Edits to a minibinder against a four helix bundle protein

The target, a four helix bundle protein from unclassified Acidobacteriota: MGEEAELLKARSMKFALDVCALIKQLPYEEPGPTVRRQLAKSSTSVAFNYRAACRGRSHAEYTAKIGVVAEESDETLGWLECIEAAKLISQTKLADLLQEAKELCAIFSASYGTARRKEGGNSR

The starting design, a 72-residue minibinder: QLSTEELVEELIEEFRELLRENSDGDDEEGEREEDDDTEIVLIILGNMAEAGFSKEDIKEFFAGLVKIFVLN

Here is the predicted structure of the unmutated complex.
């Protein structure tokens, strides 16, 4: 129960720091600064809200926060895909982080779905 | 003890000082890059404060950001 959550907290925190390291490489001309700000916000939101979700006192609170995590993870993936499409950072430097973003997005989407089904048992 | 907002302000000032101590020069281009980097750190720490993170967590994450932006 707690071991898997602790591993995912650490994984998402490392991901946020890796994104911060990546965005430092973005150009200082637009769209670099805009993408940098958006990714800094969304990637750290994933990590921070997941930790907050794990501290939640009710299933409803967990479900609401994991929904935010899922949304922010999808936004993070979208911005990384924009970097790829616009070739703002080389594919070699981006590939591992893009893959991790895809994996985290899948994990948190599934977590939200599971949480919703469990909560839905009260609201059918 | 400092409020979370006061802590963020203090850490931002520390970040600016660390950037200046580790910069290769003080030209206009360097200042714009330092301002941009500082804005990123402010966004992140503000996001932590809004999410209700403890002062200890904020300090820990700040240390990671210093490694990325200042110490490389």
């Amino acid at each position: 129960m707690g071991e898997e959550a602790e591993l995912l907290k650490a994984r998402s925190m490392k991901f946020a720091l890796d994104v911060c390291a990546l965005i430092k490489q973005l150009p200082y001309e637009e769209p670099g600064p805009t993408v940098r700000r958006q990714l800094a916000k969304s990637s750290t939101s994933v990590a921070f809200n997941y930790r907050a979700a794990c501290r939640g006192r009710s299933h409803a609170e967990y479900t609401a926060k994991i929904g935010v995590v899922a949304e922010e993870s999808d936004e993070t993936l979208g911005w990384l895909e924009c970097i790829e499409a616009a070739k703002l950072i080389s594919q070699t430097k981006l590939a591992d982080l893009l893959q991790e973003a895809k994996e985290l997005c899948a994990i948190f989407s599934a977590s939200y779905g599971t949480a919703r089904r469990k909560e839905g048992g009260n609201s059918r | 003890q400092l409020s979370t907002e006061e802590l963020v302000e203090e850490l931002i000032e520390e970040f600016r000082e660390l950037l200046r101590e580790n910069s290769d020069g003080d030209d206009e281009e360097g200042e714009r890059e330092e301002d941009d980097d500082t804005e990123i750190v402010l966004i992140i720490l503000g996001n932590m404060a809004e999410a209700g993170f403890s002062k200890e967590d904020i300090k820990e994450f700040f240390a990671g950001l210093v490694k990325i932006f200042v110490l490389n």

The target site is mostly helical. M13, L17, C20, A40 and F48 form a nonpolar surface beside the polar T44 and S45. Around them lie the loop residue Y28 and the basic K24, R36, R37, K41, R51 and R55. The binder meets this site with helices 2 and 3 and the loop between them.

All structures and binding changes here are computed predictions, not experimental observations. Each variant is made from and compared with the reference, the best design so far.

Variant 1. M48A shortens a helix 2 side chain that rests against target F48. The variant is predicted to bind more tightly and becomes the reference. Alanine still touches target F48, and binder A51 now reaches it too. A smaller side chain probably lets the helix settle closer to the ring.

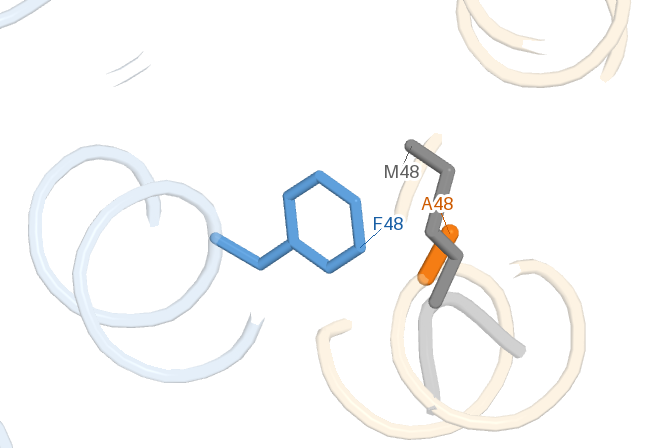
M48A beside target F48, with the old side chain gray, the new one orange and the target residue blue. The close-ups each come from a single predicted structure, whose polar contacts are dashed; the text goes by what most predictions agree on, which may be fewer bonds.

Variant 2. D36V replaces a helix 2 aspartate that touches target Y28 and forms a salt bridge with target R36. It ranks worse. Valine contacts both residues but cannot pair charges, and among other shifts binder D37 loses its hydrogen bond to target Y28. These polar losses may outweigh a new salt bridge from binder E39 to target R37.

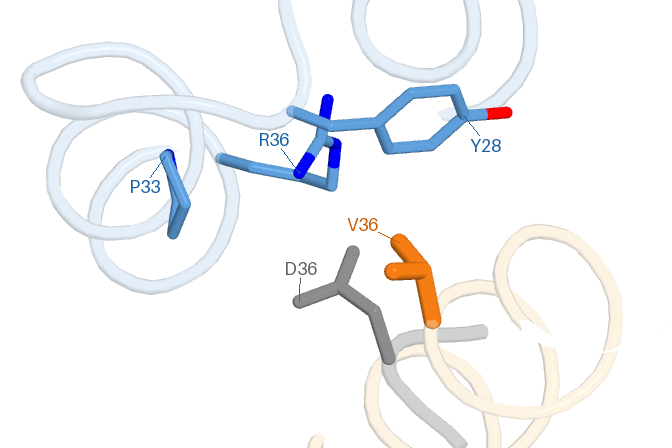
D36V with target Y28, P33 and R36.

Variant 3. I40E/I44A/F69K changes three nonpolar residues. In helix 2, I40 touches target R36, R37 and A40, and I44 touches target A40, T44 and F48. In helix 3, F69 lies against target K24. The combination is predicted to be strongly deleterious. No reliable bound structure emerges, so lost nonpolar contact is only a plausible cause, and no single edit can be blamed.

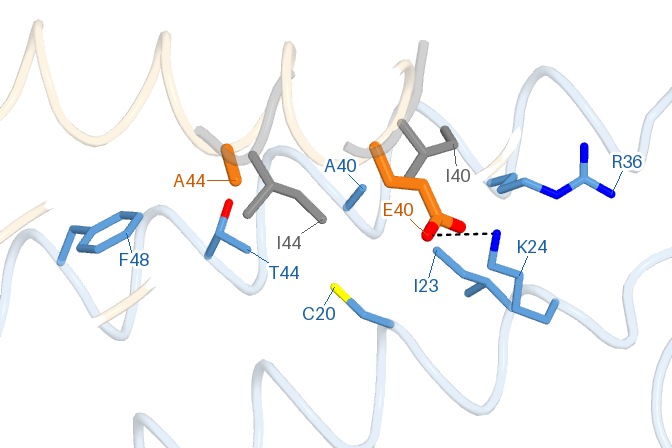
I40E/I44A with nearby target residues, including R36, A40, T44 and F48.

Variant 4. I40V trims one carbon from the isoleucine that meets target R36, R37 and A40. This ranks better and is carried forward. Valine stays against both arginines and no longer reaches target A40. The side chain remains branched and nonpolar, but the contacts do not explain the gain.

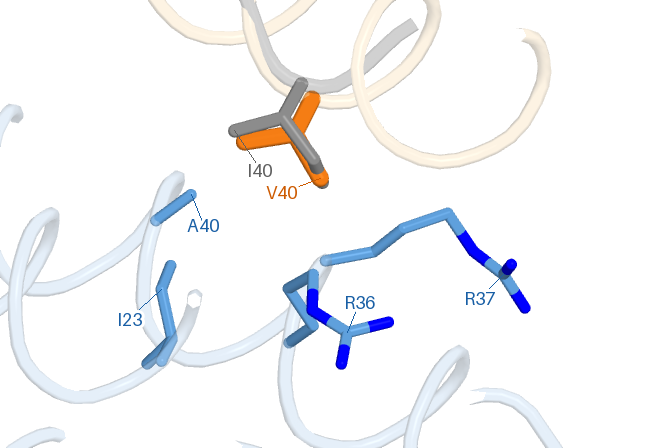
I40V with target I23, R36, R37 and A40.

Variant 5. D36E/F53E/F61M spans the interface. Binder D36 touches target Y28, the loop residue F53 touches target M13, F48 and R51, and F61 in helix 3 touches target M13, L17 and F48. Predicted to bind more tightly, this variant becomes the reference. E36 adds target P33, and M61 keeps the partners of the old ring. E53 gives up target M13 but forms salt bridges with target R51 and R55. That charge pairing is a likely contributor, though this variant alone cannot separate the edits.

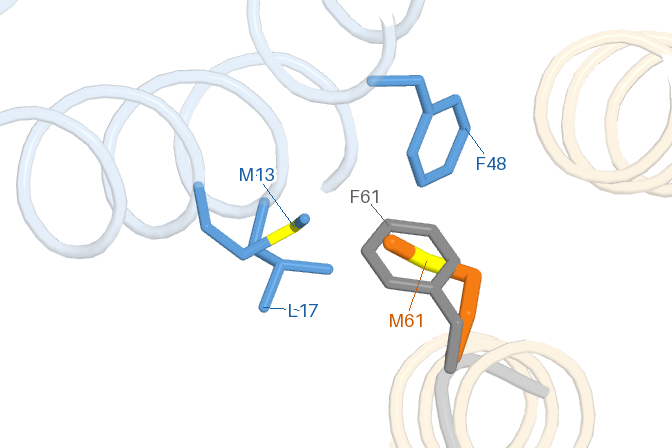
F61M with target M13, L17 and F48.

Variant 6. E33F/E39D/M61L alters two helix 2 glutamates, which touch target Y28 and R37 respectively, and the methionine against target M13, L17 and F48. The result ranks worse. Neither F33 nor D39 holds a lasting contact, and L61 retains only target F48. Reduced reach at positions 39 and 61 may contribute, and new contacts from binder I44 and I68 apparently do not compensate.

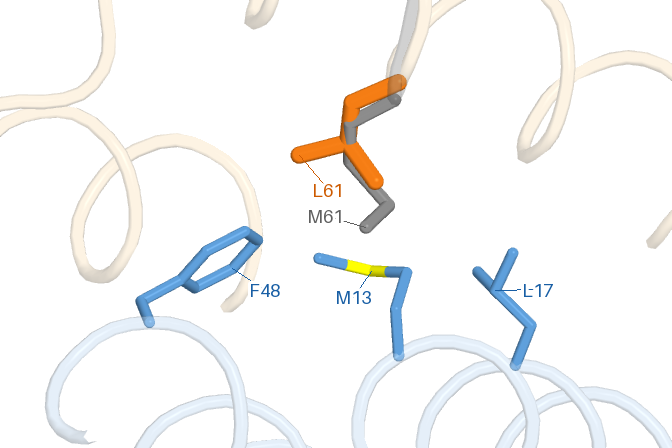
M61L with target M13, L17 and F48.

Variant 7. E36L/N47R/I68W edits both interface helices. Binder E36 touches target Y28 and P33, and I68 touches target C20 and A21. N47, in helix 2, lies against target F48 and hydrogen bonds to target T44, S45 and the K41 backbone. The variant is predicted to bind much more weakly, and its placement is uncertain. Arginine may be too long for the asparagine's hydrogen bonds, although the other edits could also be responsible.

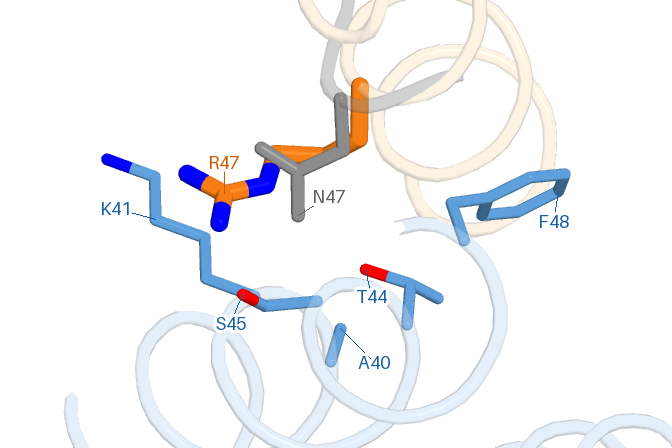
N47R with target K41, T44, S45 and F48.

Variant 8. I43Y/A51Y/G52W puts aromatic rings into helix 2 and the following loop. Binder I43 touches target R37 and K41, A51 touches target F48 and hydrogen bonds through its backbone to target R55, and G52 grazes that arginine. The set ranks far worse, with no dependable model of the complex. Crowding where alanine and glycine sat is one possible reason.

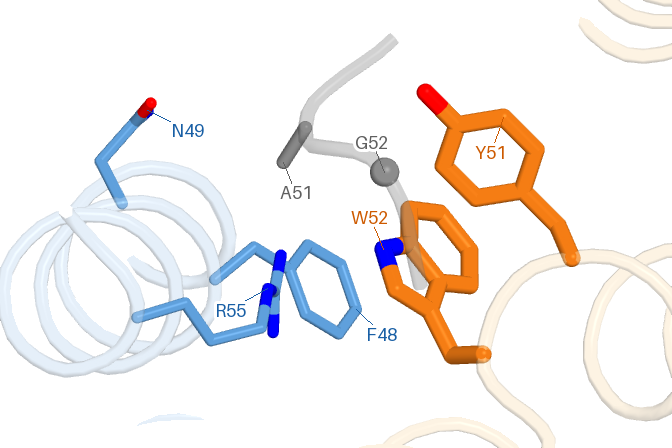
A51Y/G52W laid onto the earlier design's pose, with target F48, N49 and R55.

Variant 9. V40E/I43W/D57Y replaces the valine against target R36, the isoleucine against target R37 and K41, and a helix 3 aspartate paired with target R51. Together the edits are predicted to be highly deleterious. The binder cannot be placed with confidence. Both variants with glutamate at position 40 fare badly, but neither isolates it, and here added bulk or the removed salt bridge could matter as much.

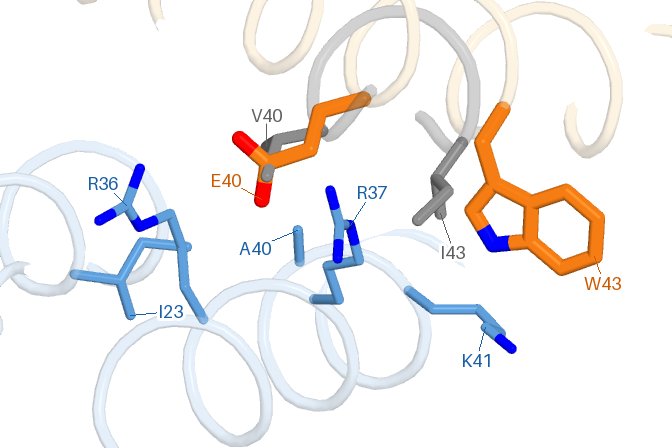
V40E/I43W with target R36, R37, A40 and K41.

Variant 10. E53F restores the original loop residue in place of the glutamate that touches target F48 and pairs with target R51 and R55. Predicted binding is much weaker. Phenylalanine contacts target M13, F48 and R51, but both salt bridges disappear. This isolates one edit from variant 5 and suggests that charge pairing is worth more here than extra nonpolar contact.

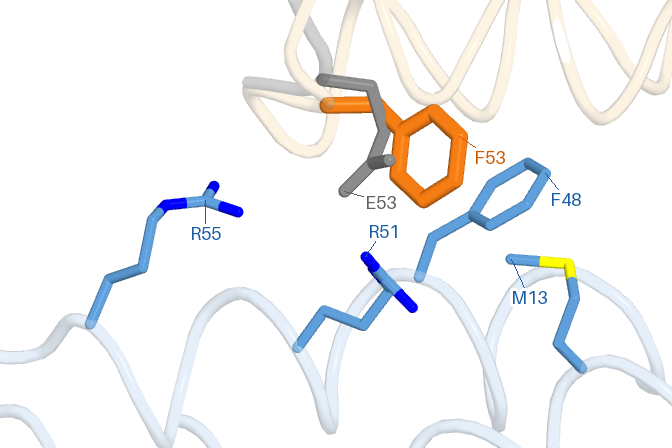
E53F with target M13, F48, R51 and R55.

Variant 11. E39M removes the charge from a helix 2 side chain lying along target R37. The edit is predicted to be neutral, and the reference stays. Methionine only brushes that arginine, while binder E36 gains contact with target R36. The charge at position 39 seems to contribute little.

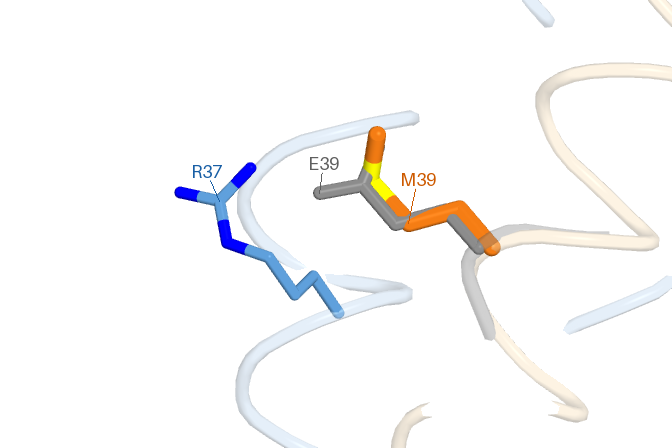
E39M beside target R37.

Variant 12. E33P/E39A/I43V shrinks three helix 2 residues: E33 by target Y28, E39 by target R37, and I43 by target R37 and K41. It ranks worse. P33 keeps its partner, A39 scarcely reaches target R37, and V43 holds only target K41. Binder E36 and D37 lose target Y28, although helix 3 gains contacts. Proline may disturb helix 2, but its effect cannot be separated from the thinner contact with target R37.

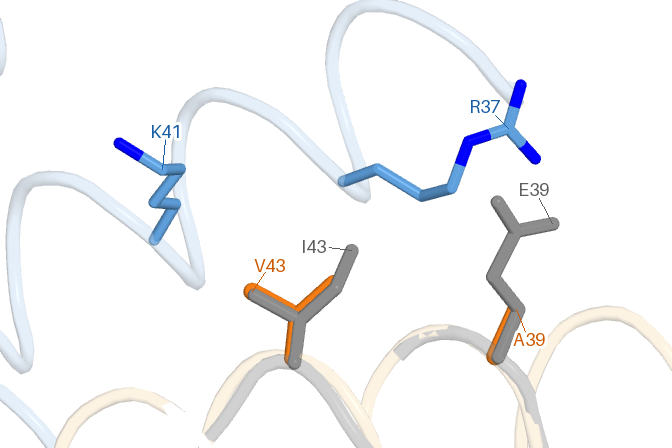
E39A/I43V with target R37 and K41.

Variant 13. I44F enlarges the helix 2 residue seated against target A40, T44 and F48. The variant is predicted to bind more weakly. The ring leaves target A40 and reaches target M13, L17 and C20, while binder E33 and E36 lose target Y28. The bulk probably shifts the helix, so wider local contact need not mean a better overall fit.

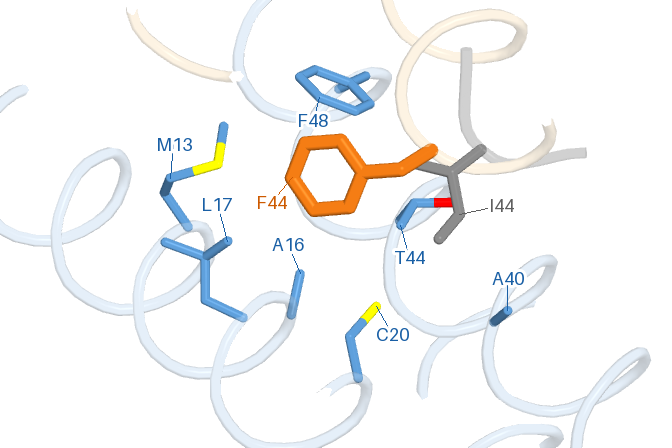
I44F with target M13, L17, C20, A40, T44 and F48.

Variant 14. T4P changes a helix 1 threonine that has no persistent contact with the target. It ranks about level with the reference and is not kept. Proline makes no lasting contact either, and is probably tolerated because it sits near the start of the chain, away from the interface.

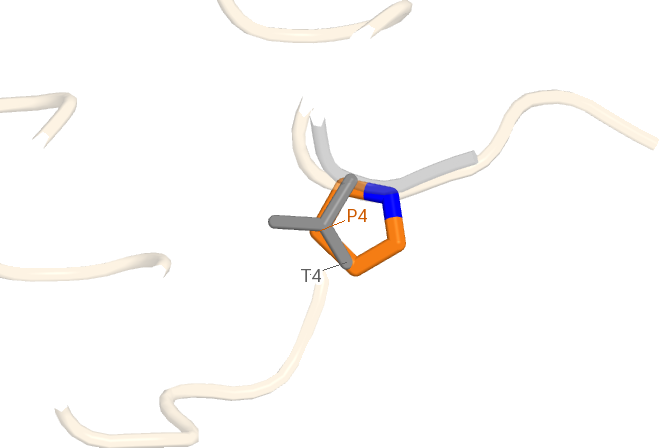
T4P, with no target residue close enough to draw.

Variant 15. I44L swaps the isoleucine against target A40, T44 and F48 for its isomer. This is predicted to be strongly deleterious. Leucine touches target C20 and T44 but loses target A40 and F48. Hydrogen bonds from binder N47 to target S45 and from binder D37 to target Y28 also vanish. With size unchanged, the position of the branch appears to matter for seating helix 2.

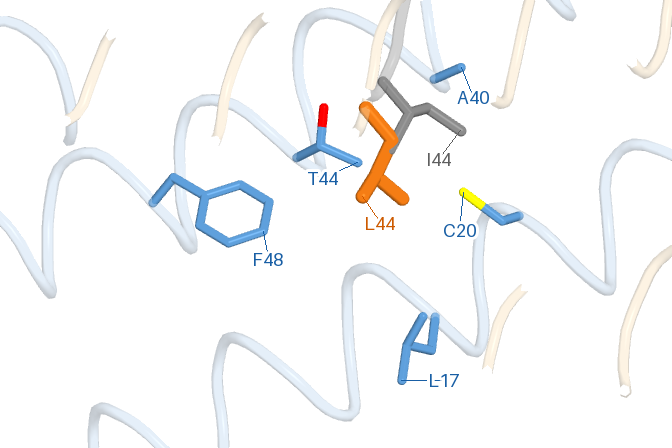
I44L with target L17, C20, A40, T44 and F48.

Variant 16. E39N/I43E/E53D changes E39 beside target R37, I43 against target R37 and K41, and E53, which pairs with target R51 and R55. The variant ranks far worse. N39 loses steady contact, E43 forms a salt bridge with target R37, and D53 keeps only the bridge to target R55. Binder D57 and E60 gain salt bridges, but N47 loses all its hydrogen bonds to the target. New charge pairs apparently cannot replace that network, though the edit responsible is unclear.

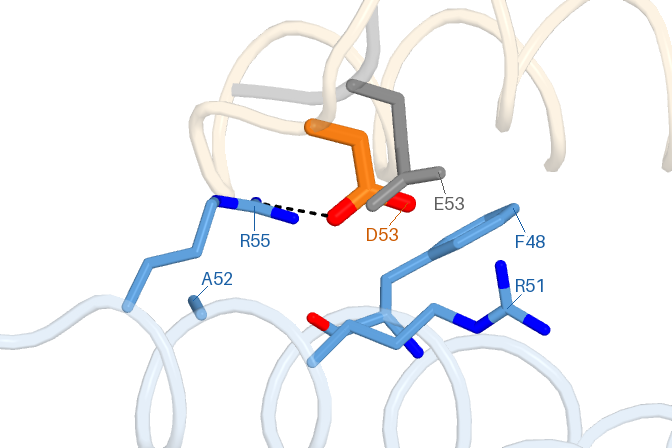
E53D with target F48, R51, A52 and R55.

The best design is variant 5, which carries D36E/I40V/M48A/F53E/F61M. It ranks far better than the start, and its interface is modelled with confidence.

Final sequence: QLSTEELVEELIEEFRELLRENSDGDDEEGEREEDEDTEVVLIILGNAAEAGESKEDIKEMFAGLVKIFVLN

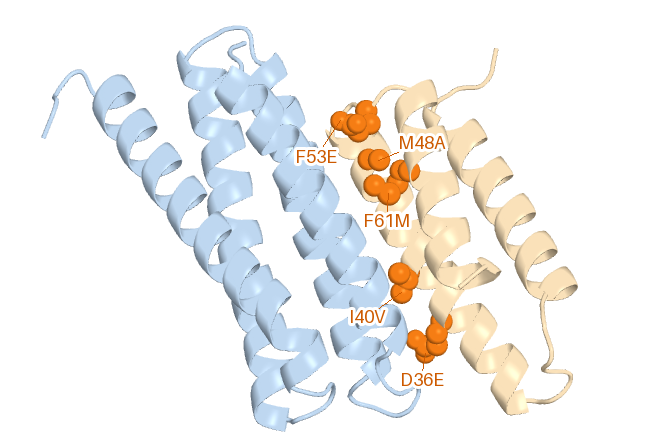
The final complex, with the target pale blue, the binder pale orange and side chains that differ from the start as orange spheres.

The predictions favor a closely fitted helix 2 with modest side chains: valine at binder position 40, isoleucine at 44 and alanine at 48. Among them, N47 hydrogen bonds to target K41, T44 and S45, and I43 lies along target R37 and K41, although neither is edited alone. In helix 3, nonpolar M61, L65 and I68 cover target M13, L17, C20 and A21.

At the edges, the predictions favor acidic residues. The clearest case is glutamate at binder position 53, facing target R51 and R55, with binder D57 nearby and E36 and D37 around target Y28. Binder position 39 tolerates methionine, and position 4 tolerates proline. The edits to avoid are leucine or phenylalanine at 44, phenylalanine at 53 and valine at 36. On the weaker evidence of combined edits, the predictions also disfavor glutamate at 40 and bulky residues at 43, 47, 51 and 52.